Antibody substitutions against a bacterial TRAM domain-containing protein

The target is a bacterial TRAM domain-containing protein: MARPRPEKQQEETKPAPAQPATRTVLSMQLRIGDRFSDETGAWEVVGRPYTTEGGKIVHARVQRVGQPASVEVRSWDAFKRISVRRATTEEGS

The starting antibody Fv, numbered sequentially along its heavy (HC) and light (LC) chains: VH: EVQLVESGGGVVQPGRSLRLSCAASGFNSDDYLIHWVRQAPGKGPEWVAVINVRYGYKHSADSVKGRFTISRDNSFNTLYLQMNSLGPEDTAVYYCARDLSTPEIETNQVSFRFWGQGTLVTVSS VL: QSVLTQPPSVSGAPGQRVTISCTGSSSLNLGDSYVHWYQQLPGRAPKLLIFDDNKRLSGVPDRFSGSKSGTSASLAITGLQTEDEAYYYCQSYSYDIHEFVFGGGTKVTVL

Modelled complex:
């Protein structure tokens, strides 16, 4: 009968961050790959956002997550807050 | 540390042009919006323009639209404000500014957390 | 006139409480937008104090607080100190004109 020693284990101190962090961005800060949800489902920005009205309105091609044929254009005021999940690589760290 | 340093201000005659520069350091400007905000003597600040540095999108106040153009120098992390057809109403200290947001913090509608020290533009005959 | 209206001045003795109001207009309903507050000392750039109506920026003393009720916002300074003498500005965003707007400013005088 062995009593297992308490491991001086390197605690797996946390799982590797597997999911992009949720953050609030302005619509003018949207990037390809950003994911957001609304009352109709989960969406991903799939085309480079662009502006009209001299920069007042942002447009983006978005696609329902998991449904490549579901592309449509969404539009927001340039400074509307949008909660997104953004895949981040450590930049310049 | 985040730093913004404006330059290029001076005294010019009405109708002339001037280009201001904003040297940005201590952060990756591709991740942020950079603004120009001006303040005429004795008055509150007035927002002038914004650029999304990553994609080059721009928006400017109606009071300067068609006359002022914001741009970016990809080589040096410098933002510009080209000011054409200047009039006395454009006399102000011009600041570049960045919002509060960081990649790690939920941001809200723009609050101007970081400011340069400003550059004075005087339009005078 | 101004999209955001502030009183031109307020005053108080050291240790007192002063408040500064910021009121929207037909082109900016503060119920739909967030308010931010700045302190400006002479010859300096504005300095952010309060963002998103009531959140204090790190390093700002807790005697500064913000609030918003309906279409009016307020900055309160309690325990007024001589270094609080400055101009204070509110700032928000108007969806109607698509611009960031500042109030005209309030001079706080410490008596």

All structures and effects on binding here are computational predictions rather than measurements.

1. Problem: Is the HC L33R/S101N candidate predicted to be the better binder? Solution: No, it is predicted far worse and has no reliable pose. HC Leu33 rests against target Met28, Gln29 and Phe79, while HC Ser101 makes no lasting contact. A charge probably suits that largely nonpolar patch poorly, though neither substitution is isolated.

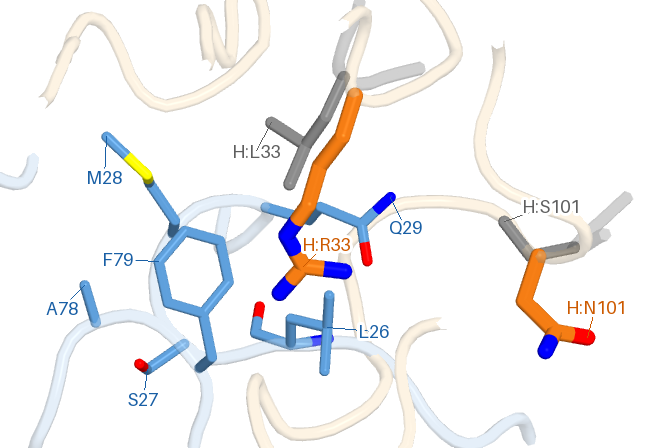
HC L33R/S101N is overlaid on the earlier pose near target Met28, Gln29 and Phe79, with old side chains gray, new ones orange and target residues blue. These views use one predicted model apiece and draw its polar contacts as dashes; the description keeps to bonds found in a majority of the models.

2. Problem: Can HC D31N/Y57R be regarded as beneficial? Solution: No, it is predicted to be very detrimental, leaving the pose uncertain. Asparagine cannot keep HC Asp31's salt bridge to target Arg31, and arginine replaces a ring lying against target Met28, Pro49 and Thr51. Either loss could be responsible.

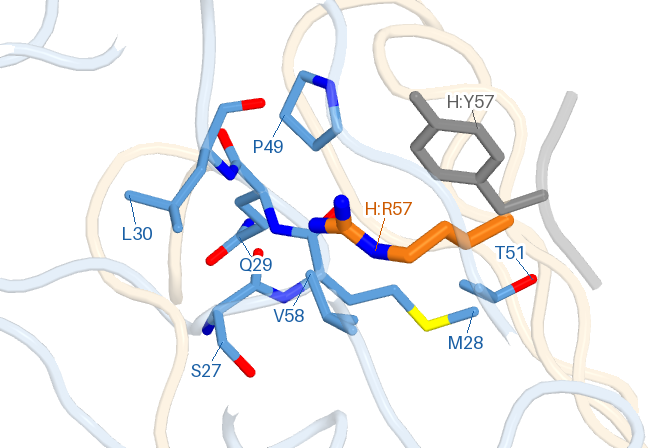
HC Y57R is overlaid on the earlier pose near target Met28, Pro49 and Thr51.

3. Problem: What is the expected outcome of HC D31S? Solution: Binding is likely much impaired, and no dependable pose emerges. Serine is short and neutral, which suggests that the starting design relies on the charge pairing with target Arg31.

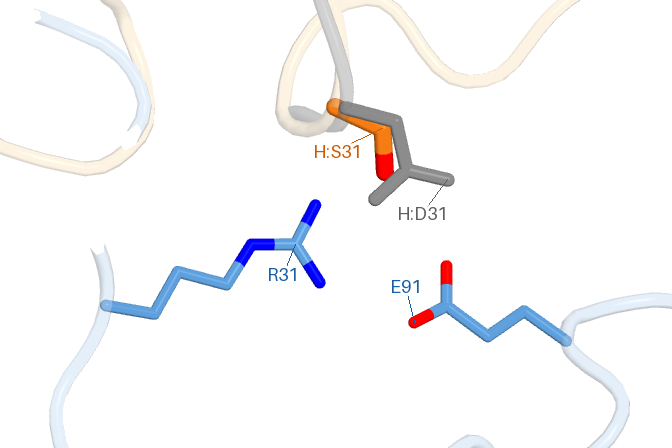
HC D31S is overlaid on the earlier pose near target Arg31 and Glu91.

4. Problem: Does HC D31S/L33R gain or lose affinity? Solution: It loses much predicted affinity and cannot be placed reliably. It removes both the partner of target Arg31 and the leucine beside target Met28 and Phe79. Since D31S is damaging alone, L33R's share remains unknown.

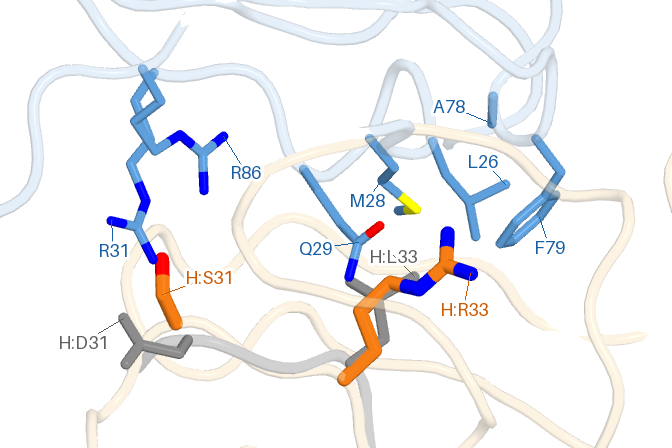
HC D31S/L33R is overlaid on the earlier pose near target Met28, Arg31 and Phe79.

5. Problem: In which direction does HC D31L push binding? Solution: Sharply downward in the prediction, with the pose unresolved. Leucine offers target Arg31 no charge. Every replacement of HC Asp31 so far removes the acid and fares badly, pointing to the lost salt bridge.

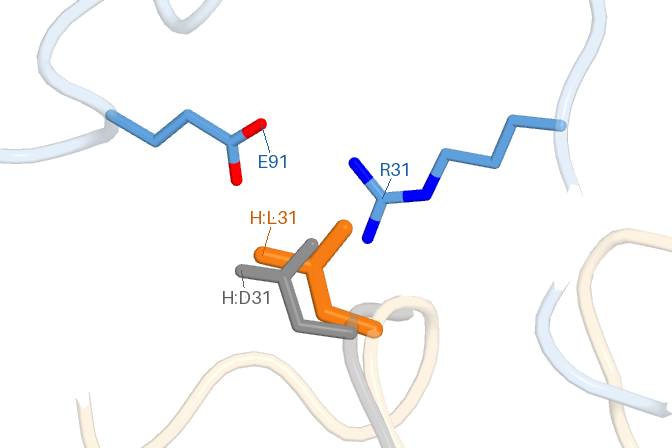
HC D31L is overlaid on the earlier pose near target Arg31 and Glu91.

6. Problem: Does HC R113E help or hurt? Solution: It helps predicted binding and becomes the running best. Neither side chain at this CDR-H3 position steadily contacts the target, but the pose shifts: HC Asp99 gains a salt bridge to target Arg81, and HC Glu106 leaves target Arg23. The charge reversal may suit this basic surface from a distance.

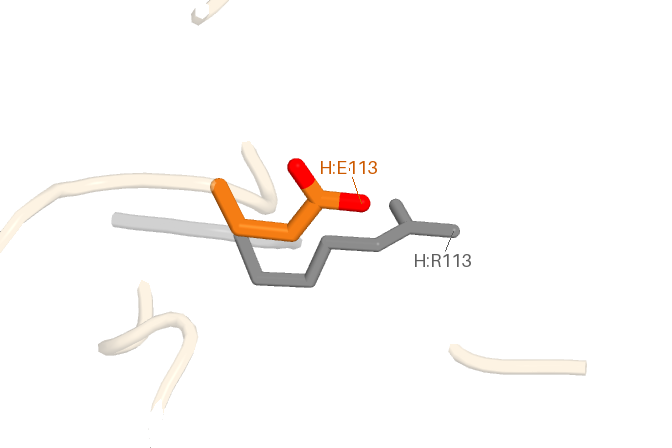
HC R113E is shown with no target residue close enough to draw.

7. Problem: Is LC H98Q predicted to bind better than the running best? Solution: No, it is predicted far worse. Like histidine, glutamine touches target Lys56 and hydrogen-bonds to target Asp77, and it adds a bond to that lysine's backbone. The pose moves and HC Lys65 loses its bond to target Gly54, but the contacts do not clearly explain so large a drop.

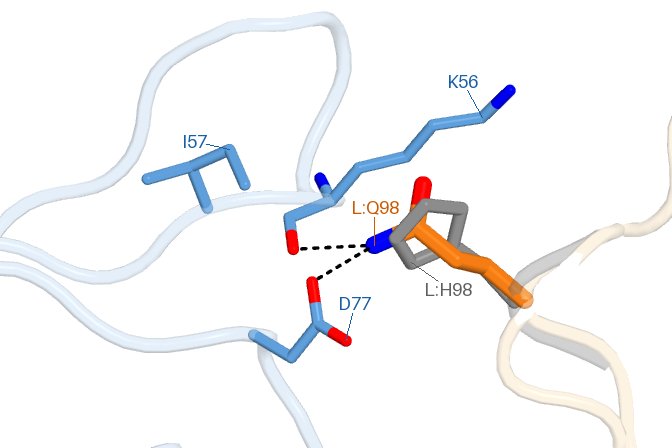
LC H98Q is shown in the new pose near target Lys56 and Asp77.

8. Problem: Can HC N108W be regarded as beneficial? Solution: No, it is computed to be detrimental. Asparagine only grazes target Arg81, whereas tryptophan lies against target Gln29. Its bulk may drive the accompanying shift, which separates HC Asp99 from target Arg81.

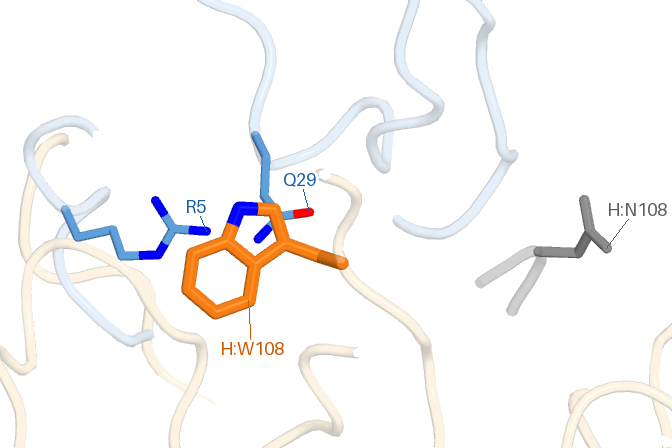
HC N108W is shown in the new pose near target Arg5 and Gln29.

9. Problem: What is the expected outcome of HC T107I? Solution: Binding is likely much impaired, with no trustworthy pose. HC Thr107 hydrogen-bonds to target Arg81 through both backbone and side chain. Isoleucine lacks the hydroxyl and adds nonpolar bulk, either of which could unsettle this loop.

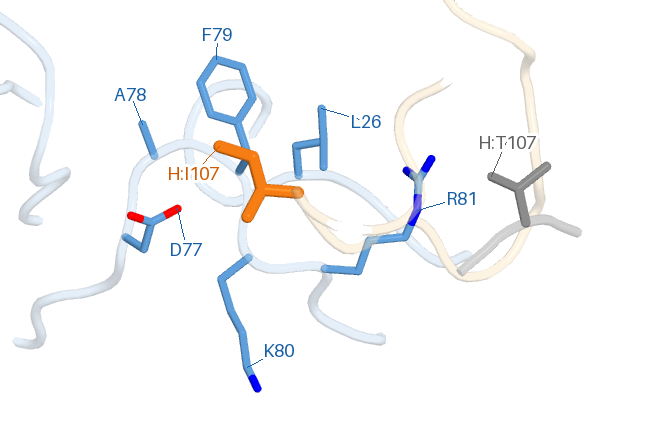
HC T107I is overlaid on the earlier pose near target Phe79 and Arg81.

10. Problem: Does HC T102D gain or lose affinity? Solution: It gains predicted affinity and is carried forward. Neither residue holds a target contact, so added negative charge near a basic site is only a plausible reason. The pose shifts, and HC Asp99 and Thr107 both lose their bonds to target Arg81, which are evidently dispensable in this arrangement.

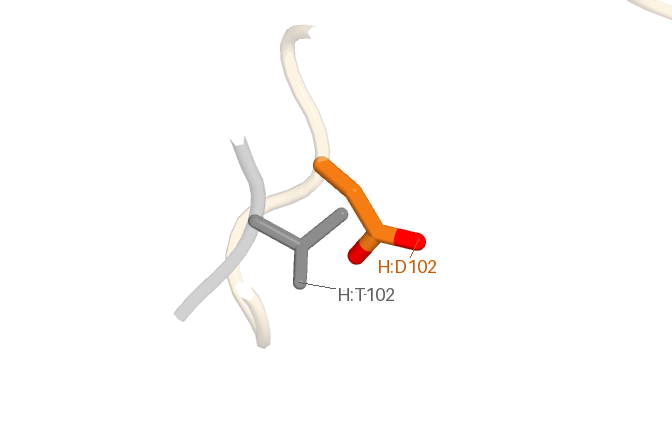
HC T102D is shown with no target residue close enough to draw.

11. Problem: In which direction does HC R54K/LC Y95K push binding? Solution: Steeply downward, as modelled. HC Arg54 sits near the like-charged target Arg31, which its replacement only brushes. LC Tyr95 rests on target Asp77, while lysine there holds no contact despite its opposite charge. The shifted pose restores HC Asp31's salt bridge, absent from the running best, but pulls HC Tyr57 off target Gly55. Losing the ring may matter, though the two effects cannot be separated.

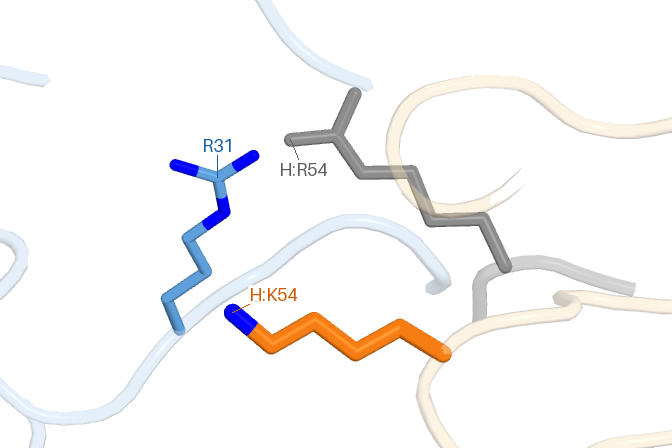
HC R54K is shown near target Arg31.

12. Problem: Does HC N52L/V110L help or hurt? Solution: It helps in the prediction, and both substitutions are kept. HC Leu52 retains the contact with target Met28 and adds Gln29, while HC Leu110 retains target Phe79 and adds Arg81. LC Tyr95 also gains a hydrogen bond to the backbone of target Phe79, although HC Leu33 leaves target Met28. Fuller nonpolar packing probably explains the pair's gain.

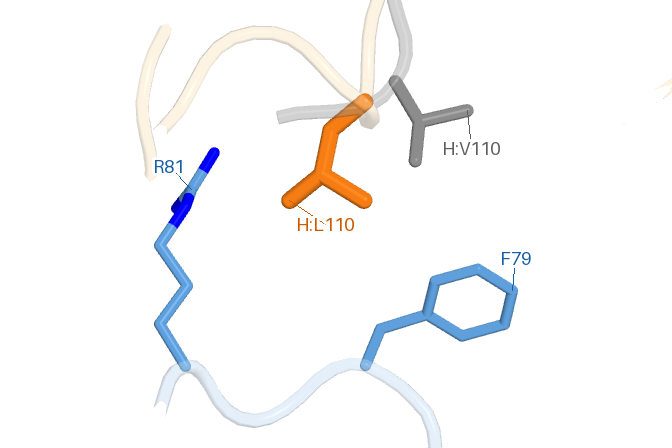
HC V110L is shown in the new pose near target Phe79 and Arg81.

13. Problem: Is the HC I105V/Q109E candidate predicted to be the better binder? Solution: Yes, it is predicted better and becomes the running best. HC Val105 skims target Arg23 and Thr24, where isoleucine has no stable contact. HC Glu109 trades glutamine's packing against target Leu26 for a faint touch on target Arg81. These contacts explain little, though another acid fits the electrostatic trend.

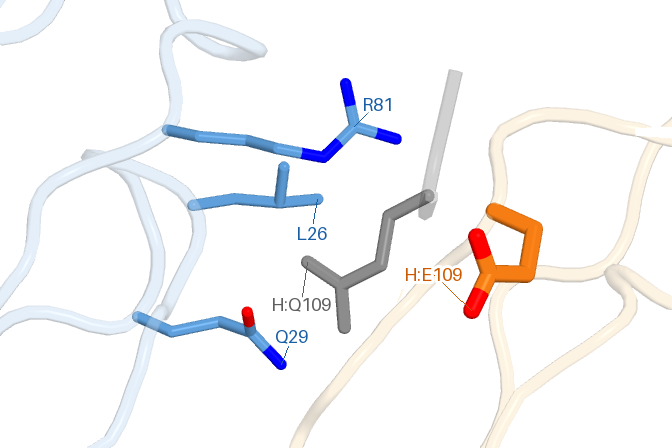
HC Q109E is shown near target Leu26, Gln29 and Arg81.

14. Problem: Can HC L110V be regarded as beneficial? Solution: No, the reversion is predicted to be detrimental. Leucine spans target Leu26, Phe79 and Arg81, whereas valine reaches only Phe79. HC Asn108 and LC Tyr95 also lose hydrogen bonds to the target. This isolates a benefit of leucine, probably its longer reach.

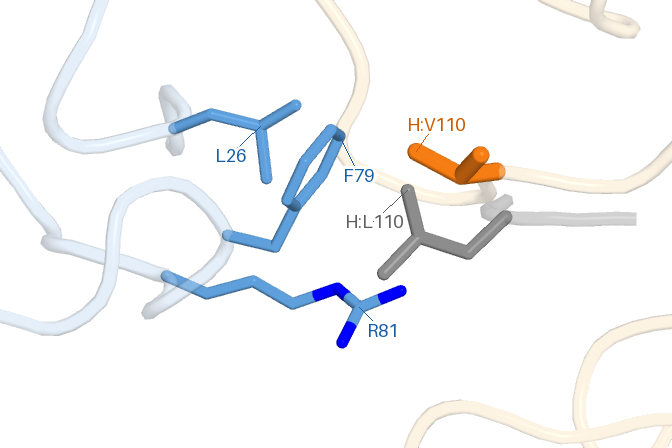
HC L110V is shown near target Leu26, Phe79 and Arg81.

15. Problem: What is the expected outcome of LC L57P? Solution: Binding is likely comparable, and the running best stands. Neither residue at this CDR-L2 position engages the target steadily, which may be why proline is tolerated.

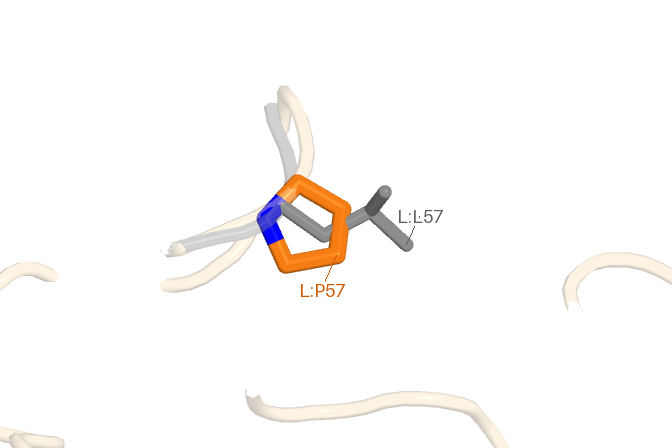
LC L57P is shown with no target residue close enough to draw.

16. Problem: Does LC S94N/F100P gain or lose affinity? Solution: It loses a great deal of predicted affinity. LC Ser94's light touch on target Asp77 disappears, and proline scarcely reaches target Phe79, against which LC Phe100 packs. As the pose shifts, HC Tyr57 also leaves target Thr51 and Phe79. Lost aromatic packing or a distorted CDR-L3 could be responsible, but neither substitution is tested alone.

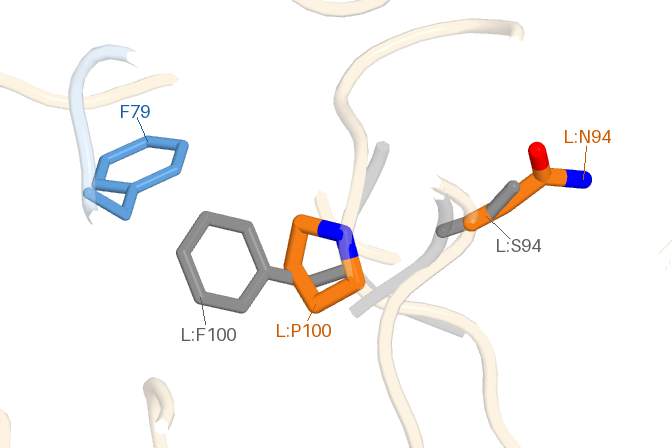
LC S94N/F100P is shown in the new pose near target Phe79.

The overall best is candidate 13, predicted to bind far better than the start. It carries HC N52L/T102D/I105V/Q109E/V110L/R113E and an unchanged LC: VH: EVQLVESGGGVVQPGRSLRLSCAASGFNSDDYLIHWVRQAPGKGPEWVAVILVRYGYKHSADSVKGRFTISRDNSFNTLYLQMNSLGPEDTAVYYCARDLSDPEVETNELSFEFWGQGTLVTVSS VL: QSVLTQPPSVSGAPGQRVTISCTGSSSLNLGDSYVHWYQQLPGRAPKLLIFDDNKRLSGVPDRFSGSKSGTSASLAITGLQTEDEAYYYCQSYSYDIHEFVFGGGTKVTVL

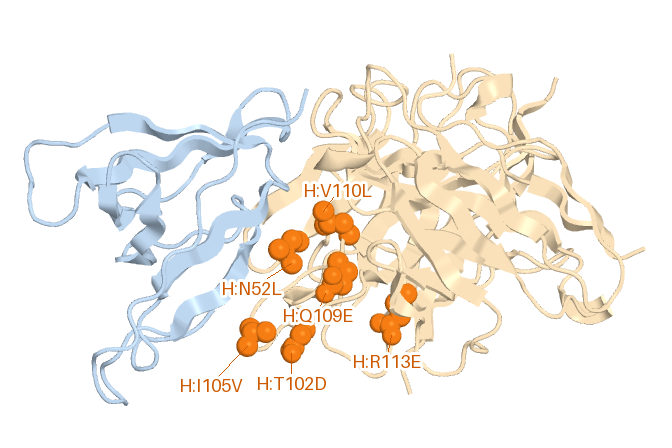
The final complex shows the target in pale blue, the binder in pale orange and the substituted side chains as orange spheres.

The predictions favor nonpolar and aromatic side chains around target Phe79: HC Leu33, Tyr57 and Leu110, and LC Tyr93, Tyr95 and Phe100. Of these, only HC Leu110 is tested alone, and it outperforms valine. Nearby, HC Leu52 and Asn108 meet target Gln29, and LC His98 contacts target Lys56 and Asp77.

They also favor an acidic binder, especially in CDR-H3, even at positions without direct contact. In the final model, HC Asp62 pairs with target Lys56, and HC Glu106 with target Arg31 and Arg86. HC Asp31 matters in the starting design, although its salt bridge is absent from the final pose.

The predictions argue against tryptophan at HC 108, isoleucine at HC 107 and glutamine at LC 98. On the weaker evidence of paired substitutions, they also discourage replacing the residues around target Phe79 with arginine, lysine or proline.